# Editing a nanobody against an ABM domain-containing protein

The target is an ABM domain-containing protein from Streptosporangiales.

Target sequence: MSLFVVRSRVREESVPAVEAGIDRMISALTHEAPEGVRYAYCKLPDGVTFMALLELAEGTENPLPGIAACREFQENLRNHWIDQPQAPAPEPLEVVGSFGLFE

Starting nanobody, numbered sequentially along the chain: QVQLQESGGGLVQPGGSLRLSCAASGLTSKYYSMSWYRQAPGKERELVATTSASDGSTQYADSVKGRFTISRDNAKNTVSLQMNSLKPEDTAVYYCNLFDLGGVGPKDYWGQGTQVTVSS

Co-folded model of the target and the binder:
Amino acid sequence: MSLFVVRSRVREESVPAVEAGIDRMISALTHEAPEGVRYAYCKLPDGVTFMALLELAEGTENPLPGIAACREFQENLRNHWIDQPQAPAPEPLEVVGSFGLFE
Amino acid sequence: QVQLQESGGGLVQPGGSLRLSCAASGLTSKYYSMSWYRQAPGKERELVATTSASDGSTQYADSVKGRFTISRDNAKNTVSLQMNSLKPEDTAVYYCNLFDLGGVGPKDYWGQGTQVTVSS
């Protein structure tokens, strides 16, 4: 199992568009129901910072790039970053311990 | 590792034309967009033109619409920017960008930049 985090800060006026894109992406994932992936997209208390968590089962390639709504979301997200022109890098996480998550 | 090679910059008179080219190598994904950005002295880098990884559609900054045309050759992993009717305000360093949608999250790759100078 591999776990990754991506953190993105967006302009305040972009938040509704970003949330709409997340909704479309999660709807597509729910319909496609790909195996070996778990995914969550969260908004931090400041209202403009988002965190995505991606969990991949061992031997699983990330299925998100193969789903149109997911590609569209990523392409559009960079129009909303505060710290353009640099994409936030995904960071691998080591699970030190868990209960009910990342199992 | 993805590497980007830009070419085609130079000095041109107002009303002239230039064609920028950018070739990508080291790609491991077929899901990527390619774009041109520019940065004039004392200004922030701005998007000039982009191609979508999803459907190949294009978008342009308002300041260049009708004058600039972005095109993409997927067989050569190359993007070009045809710049016509150039104006002094187009003077900038032009950067090729590749936005890789593959892997575990998006990654930007940038070229070194190519200078475009529009002056009489």

All structures and binding changes described here come from computational prediction, not from lab measurements.

## 1. S52R, S54W, G102S

With S52R and S54W in CDR2 and G102S in CDR3, predicted affinity increases. Both CDR2 serines originally hydrogen-bond to Glu75 on a target helix. Arg52 now forms a salt bridge with that glutamate, while Trp54 lies against the target's Arg71 and Glu75. Position 102 still only grazes the target's Pro65.

Charge pairing and a broad aromatic surface plausibly outweigh the lost hydrogen bonds, including one from the binder's Ala53 backbone. All three edits carry forward in the current lead.

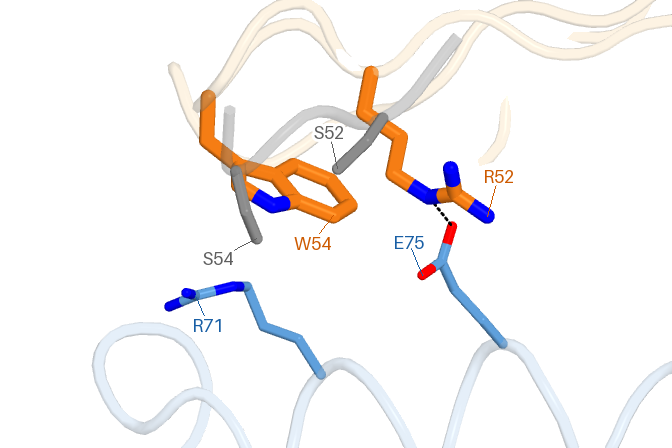
S52R and S54W beside the target's Arg71 and Glu75, with the old binder overlaid on the new pose, old side chains gray, new ones orange and target residues blue. Throughout, dashed lines are the polar contacts of just the one model drawn; a bond that most other predictions lack is treated as absent in the text.

## 2. F99W, L101Y, D108P

The CDR3 edits F99W, L101Y and D108P are predicted to be very damaging, and the variant has no reliable placement on the target. In the current lead, Phe99 rests against the target's Gln74, Glu75, Arg78 and Trp81, and Leu101 meets Arg71 and Gln74. The binder's Asp108 forms a salt bridge with the target's Arg78. Proline cannot supply that charge and also constrains the backbone, making it one reasonable suspect.

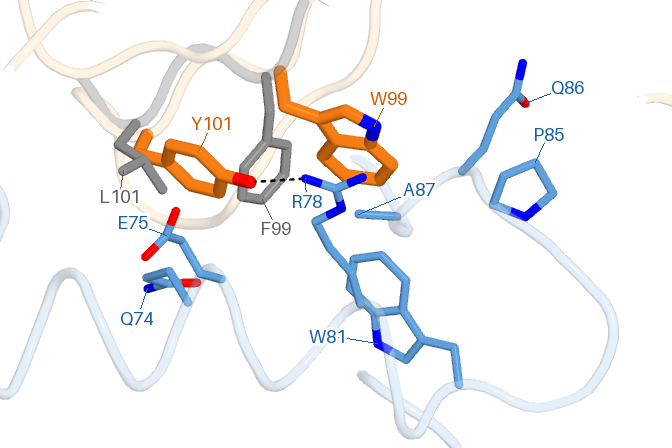
F99W and L101Y, shown with target residues including Gln74, Glu75, Arg78 and Trp81.

## 3. R52G, G103L, G105S

Combining R52G in CDR2 with G103L and G105S in CDR3 puts the variant far behind in the prediction. Glycine at 52 gives up the salt bridge to the target's Glu75. In the current lead, Gly103 hydrogen-bonds through its backbone to the target's Asn62, and Gly105 skims Pro90. What their replacements do is unknown, since the modelled complex is too uncertain to read.

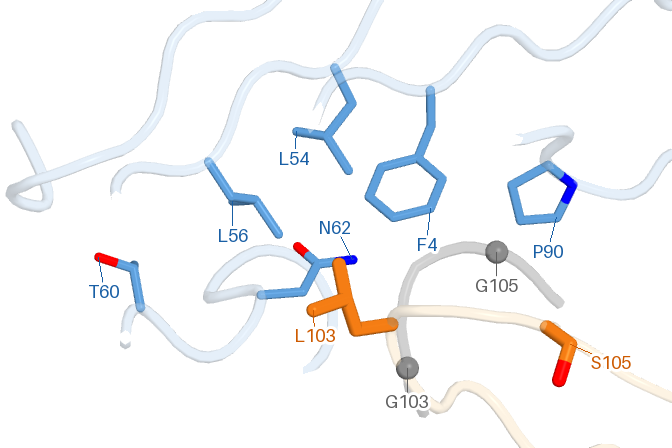
G103L and G105S, with the target's Phe4, Leu56, Asn62 and Pro90.

## 4. Y31G, F99L, D108Q

Y31G in CDR1, together with F99L and D108Q in CDR3, is expected to make a much weaker binder. Tyr31 covers the target's Pro65, Gly66 and Arg71, whereas glycine makes no lasting contact. Leu99 keeps the target's Glu75 and Arg78 but loses Gln74 and Trp81. Neutral Gln108 hydrogen-bonds to the target backbone at Pro85 but loses the Arg78 salt bridge.

New hydrogen bonds from the binder's Ser33 and Ser35 apparently cannot make up for the missing rings and charge.

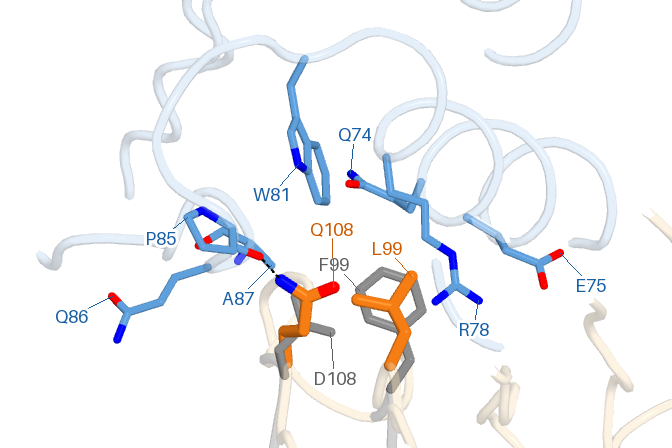
F99L and D108Q, with the target's Gln74, Glu75, Arg78, Trp81 and Pro85.

## 5. S33D, V104F, G105K

Predicted affinity decreases sharply with S33D in CDR1 and V104F and G105K in CDR3, and no dependable pose emerges. The binder's Ser33 sits at the edge of the target's Glu75 and Arg78, so aspartate could meet repulsion as well as attraction. Val104 fits against the target's Phe4 and Pro90. A larger ring there might crowd the site, while Lys105 would bring a charge near nonpolar surface.

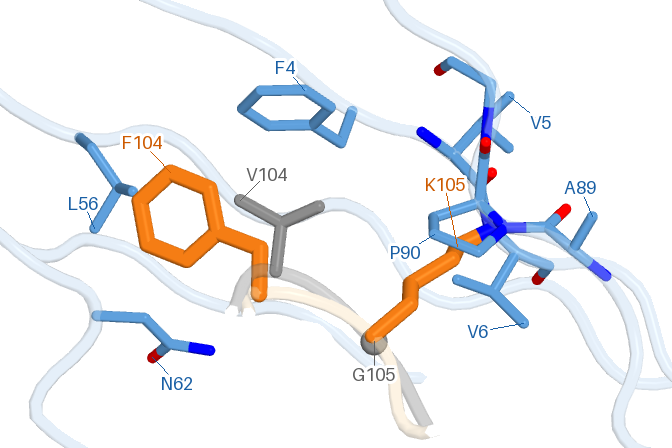
V104F and G105K overlaid on the earlier pose, with the target's Phe4, Val6, Leu56 and Pro90.

## 6. W54F, L101H, G103T

The variant carrying W54F in CDR2 and L101H and G103T in CDR3 comes out well behind in the prediction. Phenylalanine offers less surface than Trp54 presents to the target's Arg71 and Glu75. Histidine makes position 101 more polar beside the target's Arg71 and Gln74, and threonine may alter the backbone that bonds to Asn62. These remain guesses without a trustworthy pose.

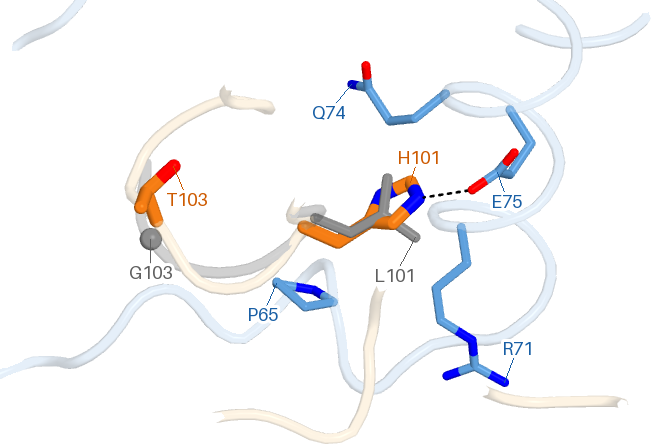
L101H and G103T, with the target's Pro65, Arg71, Gln74 and Glu75.

## 7. W54S, L101E, P106W

Returning CDR2 position 54 to serine with W54S, alongside L101E and P106W in CDR3, is predicted to be highly damaging. The binder finds no settled position. It loses the tryptophan that lies against the target's Arg71 and Glu75. Glu101 could pair with that arginine but might be repelled by the glutamate, and Trp106 needs far more room than the proline touching the target's Gln74 and Ala87.

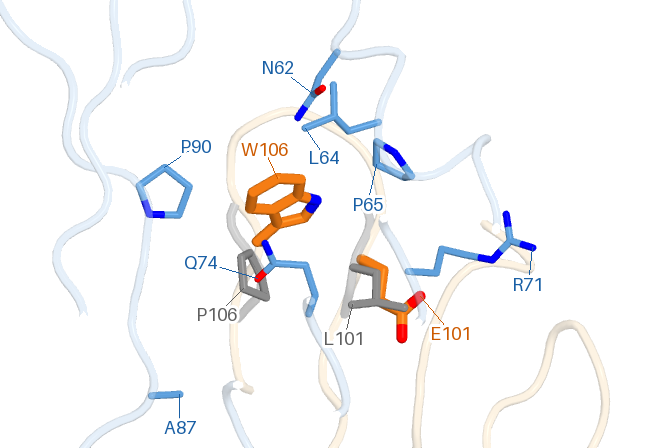
P106W and L101E, with the target's Arg71, Gln74, Ala87 and Pro90.

## 8. L101Y, G105I, P106G

L101Y, G105I and P106G, all in CDR3, give what is expected to be a stronger binder. Tyr101 keeps leucine's contact with the target's Arg71 and adds a hydrogen bond to Glu75. Where Gly105 only brushed the target's Pro90, isoleucine nestles against Val6, Leu77, Trp81 and Pro88. Gly106 trades proline's side-chain contacts for a backbone hydrogen bond to the target's Gln74.

The pose shifts, loosening the contact of CDR2 with the target's Glu75 and breaking a bond from the binder's Tyr37 to the target's Arg78. Burying more hydrophobic surface probably helps pay for this. L101Y also appears in variant 2, so its companions evidently matter. This variant becomes the current lead.

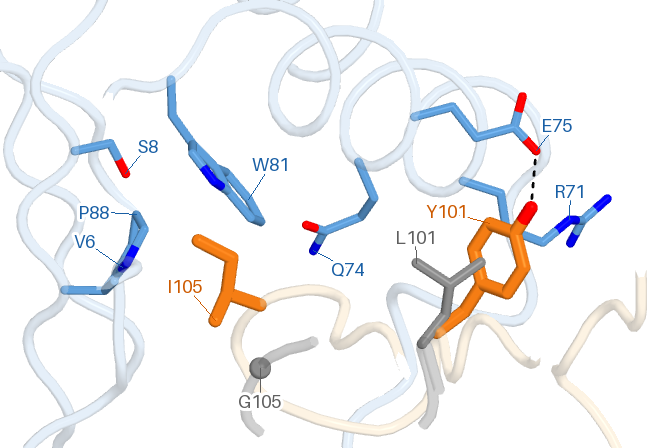
G105I and L101Y, with the target's Val6, Arg71, Glu75, Trp81 and Pro88.

## 9. W54E, N97Y, Y101F

W54E in CDR2 plus N97Y and Y101F in CDR3 brings a large drop in predicted affinity and leaves the binding geometry unresolved. Phe101 lacks the hydroxyl that lets tyrosine hydrogen-bond to the target's Glu75. Bulky Tyr97 replaces an asparagine bonded to the target's Arg78. Glu54 might seem a good partner for the target's Arg71, but it sacrifices the tryptophan ring and sits near acidic Glu75.

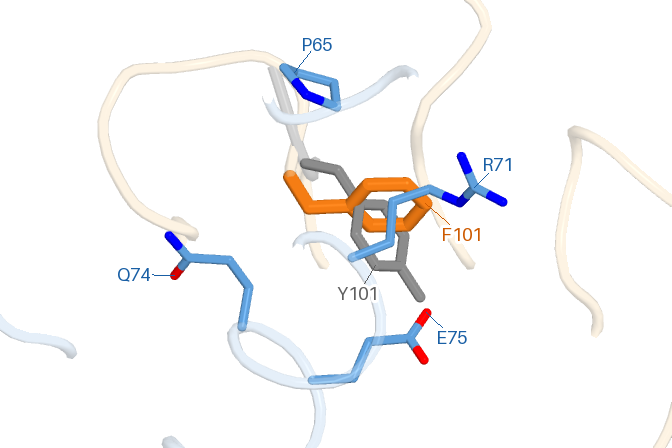
Y101F, with the target's Pro65, Arg71, Gln74 and Glu75.

## 10. Y31F, W54E, I105S

One edit in each CDR, Y31F, W54E and I105S, yields a much weaker predicted binder with no credible pose. Phe31 retains a ring that could cover the target's Pro65 and Gly66, while Glu54 again removes the ring beside Arg71. Small, polar Ser105 is unlikely to fill the space isoleucine occupies among the target's Val6, Leu77, Trp81 and Pro88.

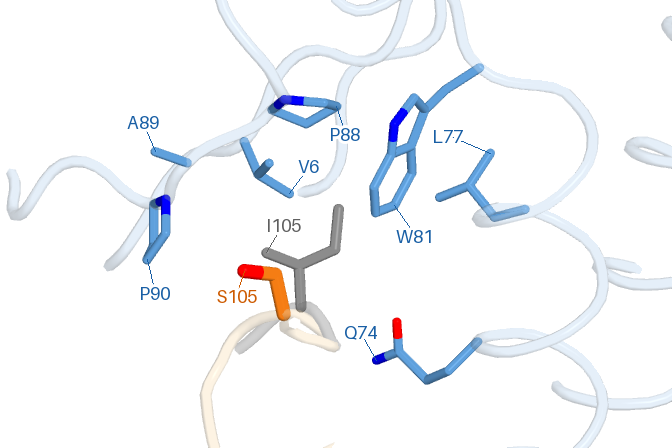
I105S overlaid on the earlier pose, with the target's Val6, Leu77, Trp81 and Pro88.

## 11. F99W, S102Q, V104R

In CDR3, F99W, S102Q and V104R together fall far behind in the prediction, and their contacts cannot be assigned. Val104 sits against the target's Phe4, Leu54 and Pro90, an oily patch that should suit a long, charged arginine poorly. Tryptophan may also be too large for the place Phe99 holds by the target's Gln74 and Arg78. The binder's Ser102 has little contact to lose.

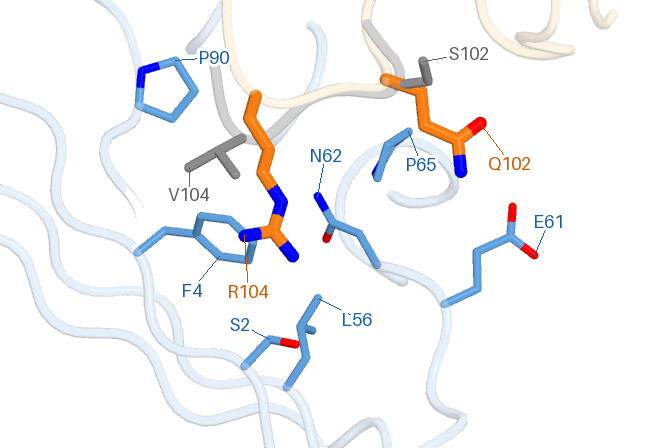
V104R and S102Q overlaid on the earlier pose, with the target's Phe4, Asn62, Pro65 and Pro90.

## 12. W54L, Y101L, G106A

Predicted affinity decreases steeply when W54L in CDR2 joins Y101L and G106A in CDR3. The leucines replace aromatic rings that flank the target's Arg71, and Leu101 cannot hydrogen-bond to Glu75. Alanine's methyl group may disturb the close approach of the binder's Gly106 backbone to the target's Gln74, though the model offers no firm pose to check.

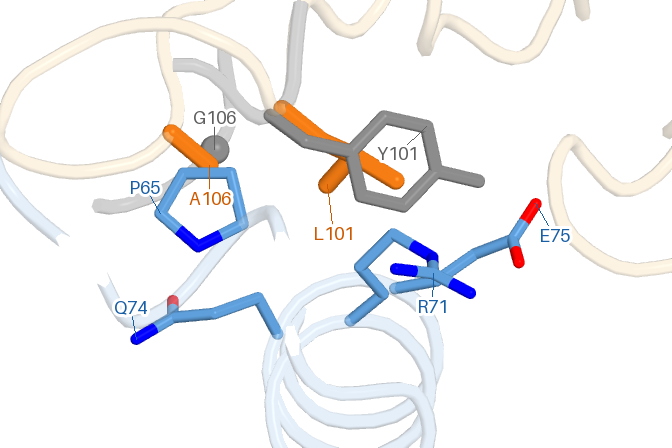
Y101L and G106A, with the target's Pro65, Arg71, Gln74 and Glu75.

## 13. A53S, S102G, G103F

A53S in CDR2, with S102G and G103F in CDR3, is predicted to be advantageous. Position 53 has no steady contact before or after, and position 102 remains on the fringe of the target's Asn62 and Pro65. Position 103 exchanges its backbone hydrogen bond to the target's Asn62 for contact with Phe4 on a strand, while the binder's Ile105 loses touch with the target's Trp81.

The meeting of two aromatic rings is the likeliest source of the gain, perhaps helped by flexible Gly102, although no edit is tested alone. All three pass into the current lead.

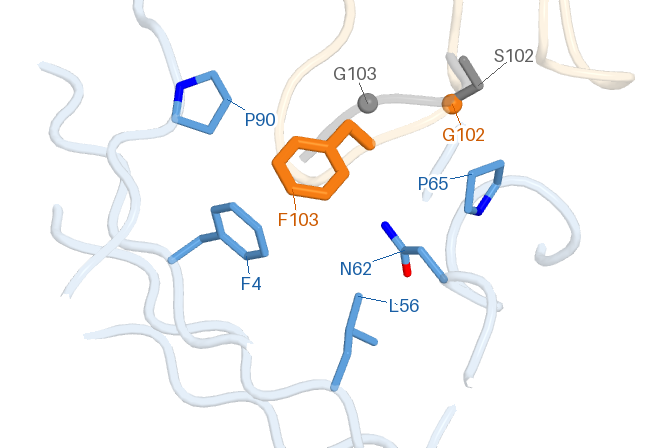
G103F and S102G, with the target's Phe4, Leu56, Asn62 and Pro65.

## 14. Y31L, F99D, F103R

Y31L in CDR1 and F99D and F103R in CDR3 are expected to weaken binding greatly, and the variant cannot be placed with confidence. Each edit removes a ring from the interface: Tyr31 from the target's Pro65, Gly66 and Arg71, Phe99 from Gln74 and Arg78, and Phe103 from Phe4. Aspartate could in principle pair with the target's Arg78, but no benefit shows in this combination.

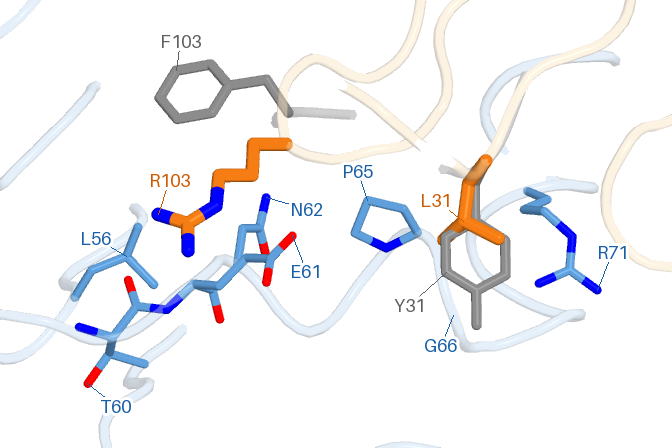
Y31L and F103R overlaid on the earlier pose, with the target's Leu56, Pro65, Gly66 and Arg71.

## 15. F99L, I105Y, G106L

The prediction puts the CDR3 combination F99L, I105Y and G106L far behind the current lead. Leu99 keeps the target's Arg78 but loses Gln74. Tyr105 retains isoleucine's contacts with the target's Val6, Pro88 and Pro90, drops Ala89, and reaches Gln74 and Leu77. Leu106 leans on the target's Gln74 and Arg78 in place of glycine's backbone hydrogen bond.

That lost bond may matter, but so much contact survives that the size of the drop is not well explained.

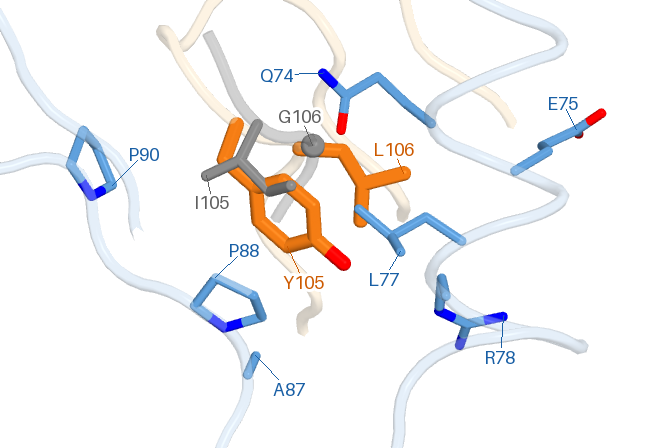
I105Y and G106L, with the target's Gln74, Leu77, Arg78, Pro88 and Pro90.

## 16. Y31L, R52N, G106N

With Y31L, R52N and G106N, one in each CDR, predicted affinity falls heavily and the pose becomes uncertain. The binder's Arg52 by now only skims the target's Glu75, so suspicion falls more on the other edits. Leucine lacks the flat face that Tyr31 lays over the target's Pro65 and Gly66, and asparagine adds bulk where the Gly106 backbone bonds to the target's Gln74.

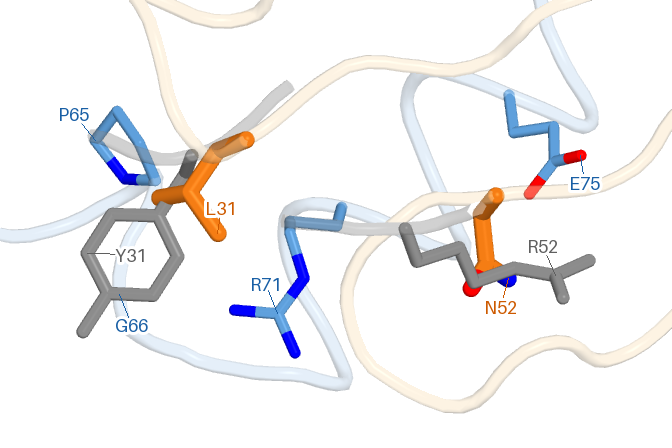
Y31L and R52N, with the target's Pro65, Gly66, Arg71 and Glu75.

## 17. F99R, Y101H, F103D

F99R, Y101H and F103D in CDR3 are predicted to be severely damaging, leaving no convincing complex. Arg99 would put a positive charge beside the target's Arg78, and Asp103 a negative one against nonpolar Phe4. His101 is shorter than tyrosine and may not reach the target's Glu75. Any of these mismatches could contribute.

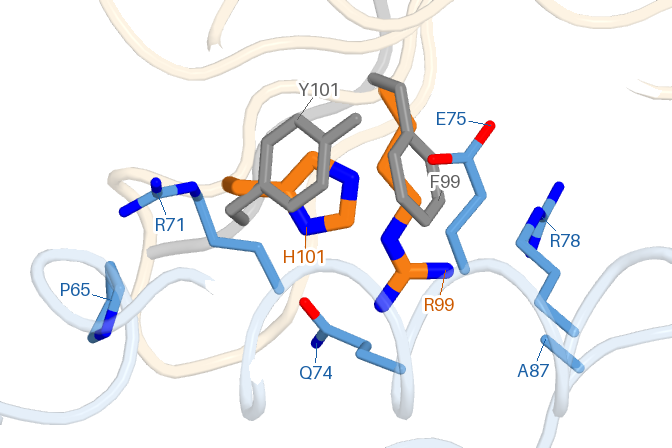
Y101H and F99R, with the target's Arg71, Gln74, Glu75 and Arg78.

## What this target wants from a binder

The best design is variant 13, which differs from the start by S52R, A53S, S54W, L101Y, G103F, G105I and P106G. It is expected to be a much stronger binder than the starting nanobody, though its modelled interface is only moderately confident.

Final sequence: QVQLQESGGGLVQPGGSLRLSCAASGLTSKYYSMSWYRQAPGKERELVATTRSWDGSTQYADSVKGRFTISRDNAKNTVSLQMNSLKPEDTAVYYCNLFDYGFVIGKDYWGQGTQVTVSS

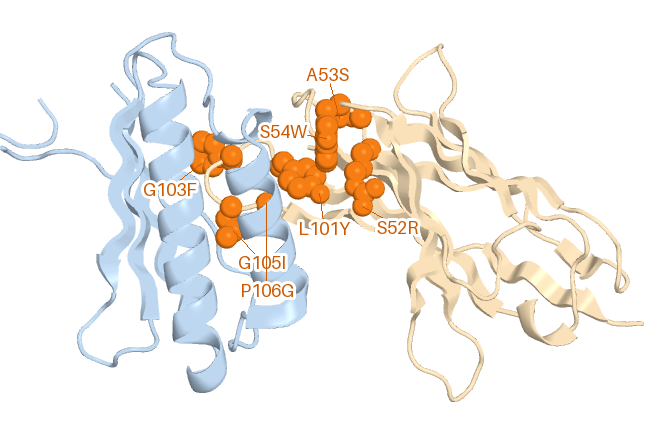
The final complex, with the target pale blue, the binder pale orange and side chains that differ from the start as orange spheres.

Along the target's helices, the predictions favor aromatic side chains: the binder's Tyr31 over Pro65 and Gly66, Trp54 against Arg71, and Phe99 against Gln74 and Arg78. The binder's Tyr101 combines a ring with a hydrogen bond to the target's Glu75. Other polar anchors come from the binder's Asn97 and Asp108, which engage the target's Arg78, and from Gly106, whose backbone bonds to Gln74.

On the target's strands and neighboring loop, the predictions favor hydrophobic residues. The binder's Phe103 and Val104 cover the target's Phe4, with the valine also reaching Leu54, while Ile105 sits against Val6 and Pro88 through Pro90.

Since edits always come in groups, these preferences are inferences. The predictions argue against charges at binder positions 103 to 105, smaller replacements for the interface rings, loss of the acid at 108, and added bulk at 106 once glycine is in place.